Side-chain replacements in a nanobody against a DUF3368 domain protein

The target was a DUF3368 domain-containing protein from Thermodesulfobacteriota.

Target sequence: MPRMVIINTSPIQYLHQLGLINILNSLYGKVHLPEEVSEEIEQGKLEGINLPDINSLEFINILPKQESAFNRLVRDLDKGETAVILNSLVNPGSLVVIDDFLARKVSMELNLNLTGTAGILIAAKLKGLIDSVGPYLDRLNQLGFYLAPVHRLHILRKAEE

Starting nanobody, numbered sequentially along the chain: QVQLQESGGGLVQTGGSLRLSCKASGRTFSDYSFAWSRQAPGKQREFVASINWINGAAYYSGSVKGRFTVSRDNAKETVYLQMNDLKPEDSAVYYCAAKRSSYPVLLLAQFTYWGRGTQVTVSS

Structure prediction before any mutation:
């Protein structure tokens, strides 16, 4: 079990929009969002995007902002992605939950423990928290979360479907 | 790193159409997801539409879905917003934004590059 689970904005968004935000509690107990991520979510709600009320989710802890010159070393990442990575570096053994390709690439180069929305769905299925992953992958595609056919097949195989 | 320049705004009558353009300069056009946002006087900025580069997937706010279409032209390094069946409530300054991302980005706070905006006014 990872020491801390540190989650970026997009997995929160997608799990909420799938109606699955509470599986984070079932899988990990407490999970952590950098303050930068919580700010992105709150601003998105003000802009009319369907996003959760983070304060109503007791299993979510907010991590305080980091002051670091590291932000200047990772171009093109947003504040939330940068904050997730920085918090993982200061908390060894953490699991980062990130969907975006560049942020995932940086995380892999830093040897961080990494998963994403699809990985959470696989874990939930294998623990019996959801019946299957396939229909949720279809709904993710409808929400704009594209999965190449080869990646979809890989996810289904990892989920034993 | 990338600079964005919107154009195509103007005055149009209710029911009319308008096409906005966003020219991106900076040599990495193919690596960016783009979004259109808008802000009317005294109102919160709102998400309008987004498009990514990996598969061209697009997402629209409920208020514009079915009337607006976001698209791209790789050769011109330009993103477009085709606005049809325009209504007075569509009047706003429209902004183009970019983020290096593999999926449509819906949350405007995630975008790292912004244009200066172009005014759209829909009259009755």

Nothing here was measured: every structure and every effect on binding came from a computational prediction.

Round 1 tried K99R/R100K in CDR3. The binder's Lys99 formed salt bridges with target Asp78 and Glu81, and its Arg100 paired with target Asp76. Predicted binding was reduced. Arg99 kept the salt bridges and also reached target Asp100, but Lys100 only grazed Asp76, and binder Thr112 lost contact with Asp78. Since the charges were unchanged, side-chain shape probably mattered, with arginine's broad guanidinium group perhaps suiting Asp76 better. The starting nanobody remained the working design.

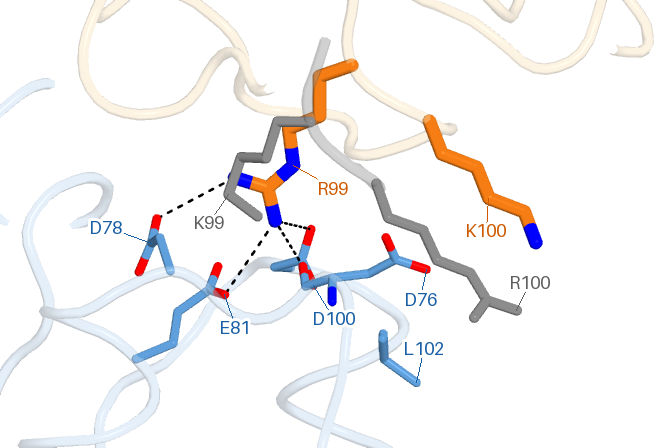
K99R/R100K near target Asp76, Asp78, Glu81 and Asp100, with old side chains in gray, new ones in orange and target residues in blue. Only one of the repeated predictions is pictured each time, with dashes for its possible hydrogen bonds; the text follows the consensus of the predictions, so the two can differ.

Round 2 made the replacements I54F/S102R. Ile54, in CDR2, brushed target Tyr146, while Ser102, in CDR3, hydrogen bonded to target Asp100 and the backbone of target Phe101. The variant was expected to be a weaker binder and was dropped. It could not be placed reliably on the target, so crowding by the two larger side chains was only a guess.

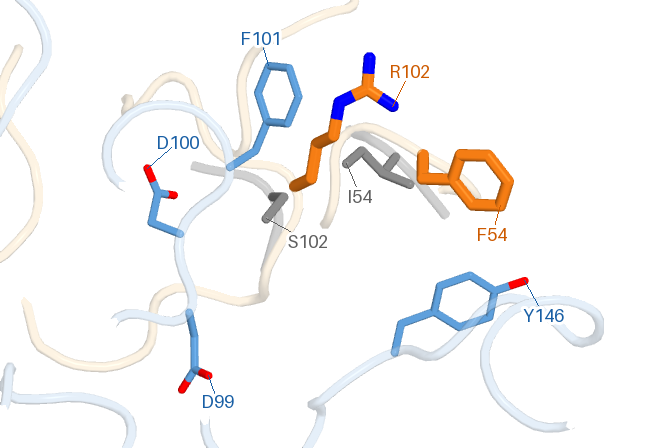
I54F/S102R with target Asp99, Asp100, Phe101 and Tyr146.

In round 3, A109K/Q110K put two lysines into CDR3. Ala109 had rested against target Glu40 and Gln43, and Gln110 lay at the edge of target Thr9, Glu40 and Asp78. The pair was predicted to be strongly deleterious and was not kept. No dependable pose emerged. Nearby acids evidently did not guarantee a benefit from positive charge, perhaps because the long side chains lacked room.

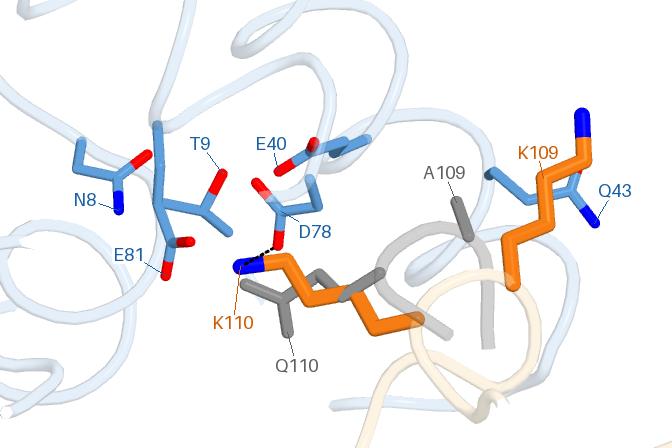
A109K/Q110K with target Thr9, Glu40, Gln43, Asp78 and Glu81.

Round 4 tested S101N/Q110H, both in CDR3. Ser101 hydrogen bonded to target Asp100, and Gln110 had the light contacts just described. Predicted binding was reduced, so the working design stood. Both new residues could still form hydrogen bonds in principle, but the pose was too uncertain to explain the result.

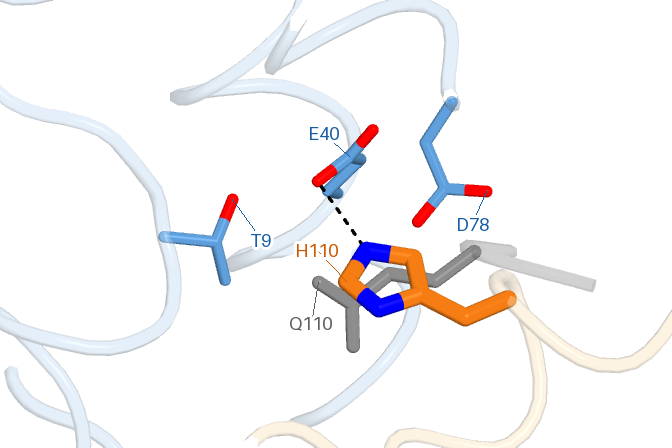
Q110H with target Thr9, Glu40 and Asp78.

Round 5 combined F34M/P104G/L108I. Phe34, in CDR1, had no consistent target contact. In CDR3, Pro104 sat against target Gly144, and Leu108 lay against target Glu47 and hydrogen bonded to it through the backbone. Predicted binding was improved, and this became the working design. Met34 stayed off the interface, Ile108 behaved like the leucine, and Gly104 made only faint contacts. Its neighbors changed more: binder Tyr103 gained backbone hydrogen bonds to target Asp100 and Tyr146, and binder Val105 gained one to target Gln13, although Ser101 lost its bond to Asp100. Exchanging rigid proline for flexible glycine may have let the loop settle, but no replacement was tested alone.

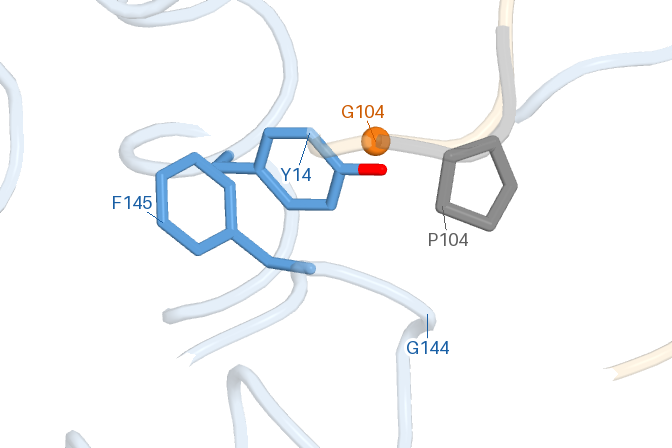
P104G with target Tyr14, Gly144 and Phe145.

Round 6 introduced S101F/Y103R in CDR3. By then, binder Ser101 and Tyr103 both touched target Phe101, and Tyr103 had its backbone bonds to Asp100 and Tyr146. The pair was predicted to be strongly beneficial and was carried forward. The binder's new Phe101 lay against target Leu102 and formed a backbone-to-backbone hydrogen bond with the target's Phe101. Arg103 kept the backbone bonds, added side-chain hydrogen bonds to the backbones of target Asp99 and Tyr146, and nestled among those residues, Asp100, Phe101 and Phe145. Binder Trp53 and Ile54 also closed onto target Phe101, and Lys99 gained a salt bridge to Asp100. The likely explanation was better burial of a hydrophobic patch together with a good hydrogen bond donor at an acidic site, enough to outweigh the like charge of nearby target Arg104.

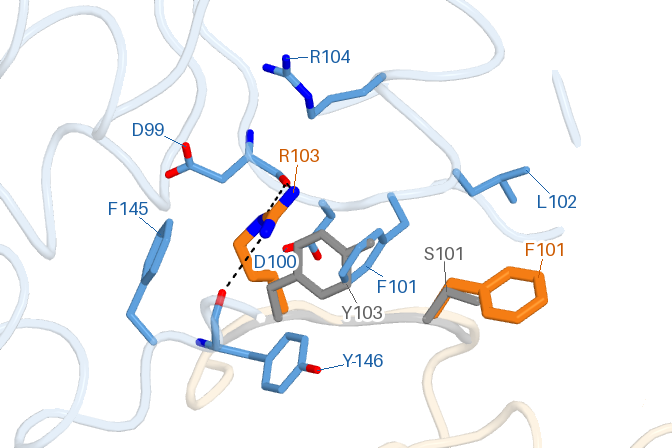
S101F/Y103R with target Asp99, Asp100, Phe101, Leu102, Arg104, Phe145 and Tyr146.

Round 7 applied I54F/K99L/Y113W to this working design. Ile54 contacted target Phe101 and Tyr146, Lys99 bridged target Asp78, Glu81 and Asp100, and Tyr113, in CDR3, hydrogen bonded to target Asp76. The variant was expected to be a much weaker binder and was set aside. Its placement was unreliable, but leucine cannot form salt bridges, so uncompensated acids were a plausible cause. The two other replacements could also have contributed.

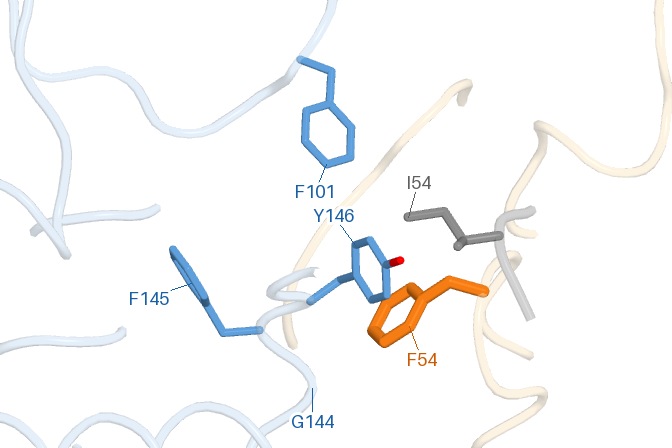
I54F with target Phe101, Gly144, Phe145 and Tyr146.

Round 8 changed the middle of CDR3 with F101L/R103A/G104D. Binder Phe101 touched target Leu102, Arg103 held its network from target Asp99 to Tyr146, and Gly104 skimmed target Tyr14, Asp100, Gly144 and Phe145. Predicted binding was sharply reduced, leaving the working design as it was. Leu101 still reached Leu102 but lost the backbone bond to target Phe101, and Ala103 kept its backbone bonds without the arginine's side-chain network. Asp104 leaned on Tyr14, while binder Val105 lost its bond to Gln13. Removing a positive charge and adding a negative one near target Asp100 probably compounded the lost contacts.

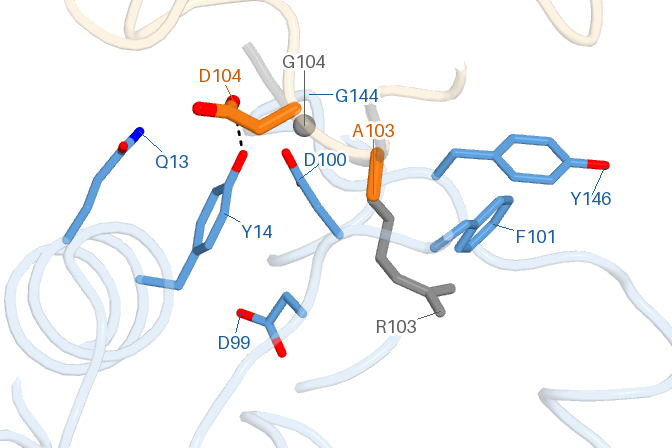
R103A/G104D with target Gln13, Tyr14, Asp99, Asp100, Phe101 and Tyr146.

Round 9 tried S102L/I108L/T112A, all in CDR3. Ser102 now only grazed target Asp100 and Phe101, Ile108 lay against Glu47, and Thr112 against Asp78. The set was predicted to be strongly deleterious and was discarded. Leu108 kept the Glu47 contact, Leu102 hardly engaged the target, and Ala112 lost touch with it. The Lys99 salt bridge to target Asp100 and the backbone bond between the two Phe101 residues also disappeared, suggesting that Ser102 or Thr112 had helped position the loop.

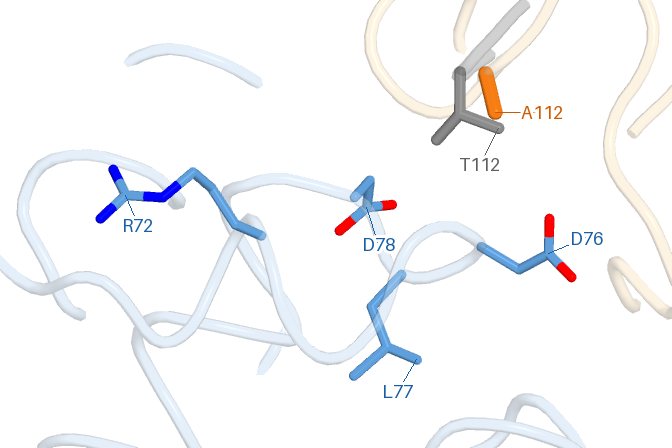
T112A with target Arg72, Asp76, Leu77 and Asp78.

Round 10 paired S102G/R103H, at the lightly contacting serine and the arginine lodged between target Asp99 and Tyr146. Predicted binding was reduced, and neither replacement was retained. Gly102 just brushed Asp100. His103 still contacted Asp100 and Phe145 and bonded to the Tyr146 backbone, but missed Asp99, and binder Trp53 and Ile54 came away from target Phe101. Histidine, shorter and mostly uncharged, seemed only a partial substitute for arginine.

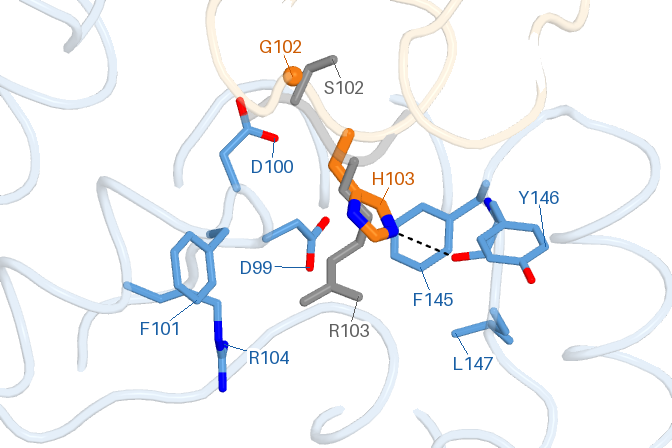
S102G/R103H with target Asp99, Asp100, Phe101, Phe145 and Tyr146.

Round 11 turned to CDR2 with I54G/Y59H. Ile54 touched target Phe101 and Tyr146, and Tyr59 rested on target Gly144. This variant was expected to be a weaker binder, so it went no further. His59 preserved the Gly144 contact, whereas Gly54 made no lasting contact, and binder Arg103 no longer lay against Tyr146. Losing the hydrophobic cover over the two target rings was the likelier cause.

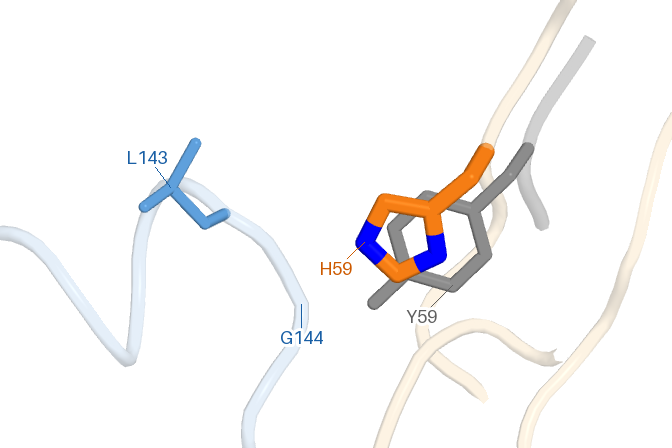
Y59H with target Leu143 and Gly144.

Round 12 tested R103Y/V105A/I108L, restoring two starting residues. Arg103 had its network around target Asp99 and Tyr146, Ile108 touched Glu47, and Val105 sat on Gly144 while its backbone bonded to target Gln13 and Tyr14. Predicted binding was greatly reduced, and the working design was kept. Tyr103 made the backbone bonds but not the arginine's side-chain bonds. Ala105 lost the Gln13 bond while gaining one to Gly144, Leu108 stayed on Glu47, and binder Trp53 and Ile54 left target Phe101. This supported a role for Arg103 in the round 6 gain, without isolating it.

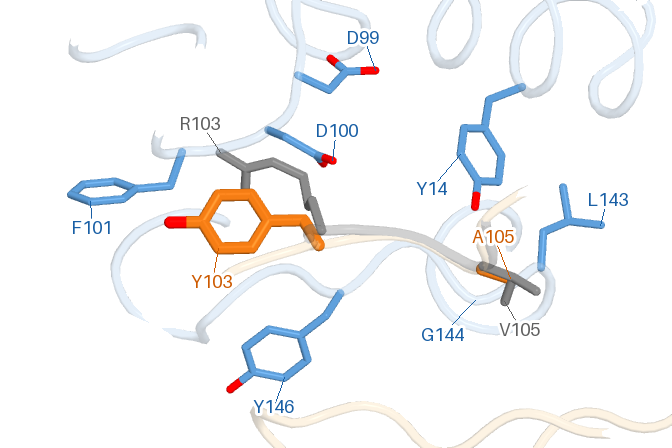
R103Y/V105A with target Tyr14, Asp99, Asp100, Phe101, Gly144 and Tyr146.

Round 13 made F101P/T112N/Y113V. Binder Phe101 engaged target Phe101 and Leu102, Thr112 touched Asp78, and Tyr113 bonded to Asp76. The combination was predicted to be highly deleterious and was not adopted. The nanobody shifted on the target, with Pro101 just skirting Asp100 and neither Asn112 nor Val113 holding a contact. Proline has no backbone NH and valine no hydroxyl, so lost hydrogen bonds may have helped dislodge the loop.

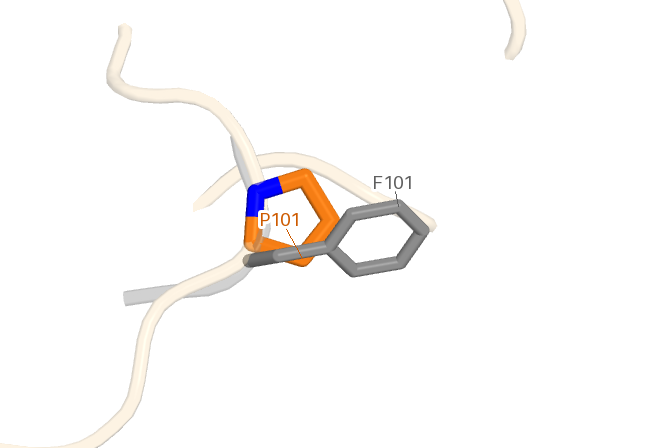
F101P, with the old binder laid onto the new pose and no target residue near enough to be drawn.

Round 14 introduced V105G/T112S, where the valine had contacted target Gln13, Tyr14 and Gly144, and the threonine target Asp78. A much weaker binder was expected from this pair, and it was dropped. Gly105 only brushed Tyr14, Ser112 only brushed Asp76, and Lys99 lost its salt bridge to target Asp100. Both original residues were beta-branched and may have steadied the loop as well as filling space.

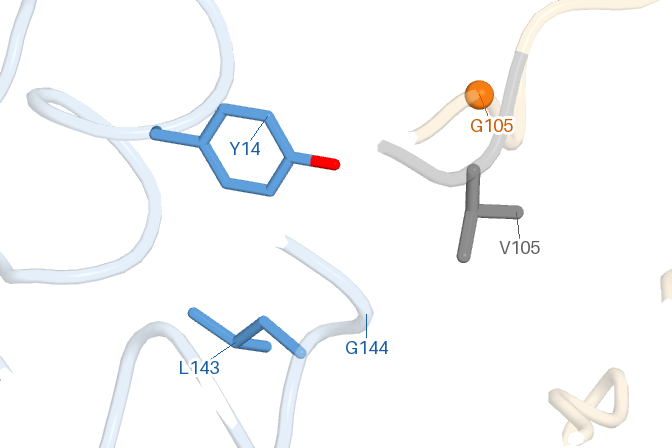
V105G with target Tyr14, Leu143 and Gly144.

Round 15 tried L107E/Y113D in CDR3. Leu107 lay against target Ile49 and Leu51, and Tyr113 hydrogen bonded to target Asp76. Predicted binding was heavily reduced, and the variant was not kept. No trustworthy pose was obtained, but the chemistry suggested two problems: a charge on a hydrophobic patch, and an acid facing Asp76.

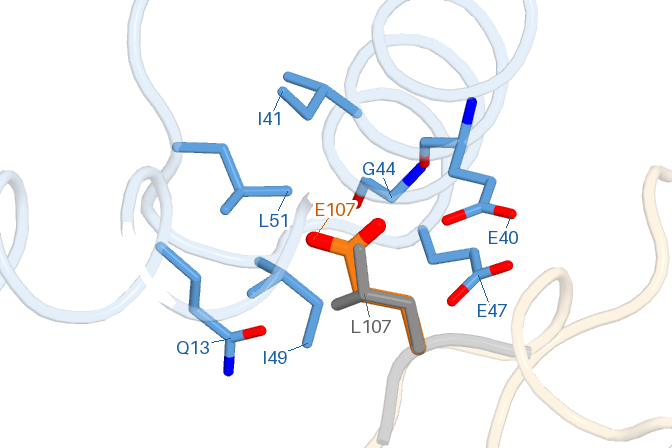
L107E, with the variant laid onto the earlier design's pose, near target Glu40, Ile41, Glu47, Ile49 and Leu51.

The best design overall came from round 6 and carried F34M/S101F/Y103R/P104G/L108I. It had a confidently modelled interface and was expected to be a much stronger binder than the starting nanobody.

Final sequence: QVQLQESGGGLVQTGGSLRLSCKASGRTFSDYSMAWSRQAPGKQREFVASINWINGAAYYSGSVKGRFTVSRDNAKETVYLQMNDLKPEDSAVYYCAAKRFSRGVLLIAQFTYWGRGTQVTVSS

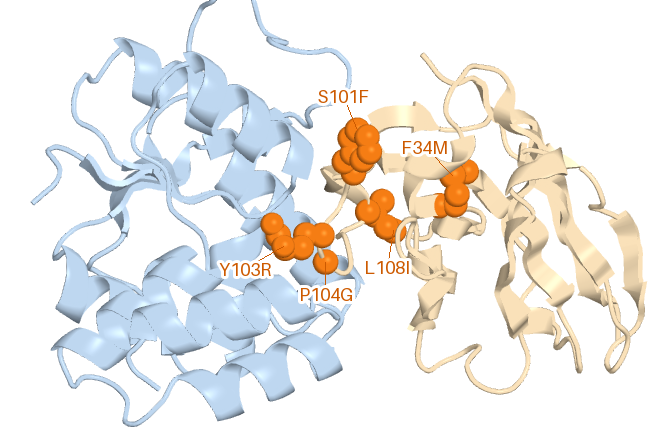
The whole final complex, with the target in pale blue, the binder in pale orange and side chains that differ from the start as orange spheres.

The predictions favored a binder whose CDR3 met the target's acids with well-placed donors: Lys99 against Asp78, Glu81 and Asp100, Arg100 and Tyr113 against Asp76, and Arg103 reaching the backbones of Asp99 and Tyr146. They also favored hydrophobic cover, with binder Phe101 on target Leu102, Trp53 and Ile54 on target Phe101, and Leu107 on target Ile49 and Leu51. Within the loop, the preferred design had glycine at 104, small residues at 102 and 109, and branched Val105 and Thr112.

The predictions disfavored variants that added acids to CDR3, put lysines at 109 and 110, placed proline at 101, removed the charge at 99 or 103, or trimmed the side chains at 54, 105 and 112. Phenylalanine at 54 also appeared only in variants with reduced predicted binding. Because every round changed several residues together, these preferences were firmer for the combinations than for any single position.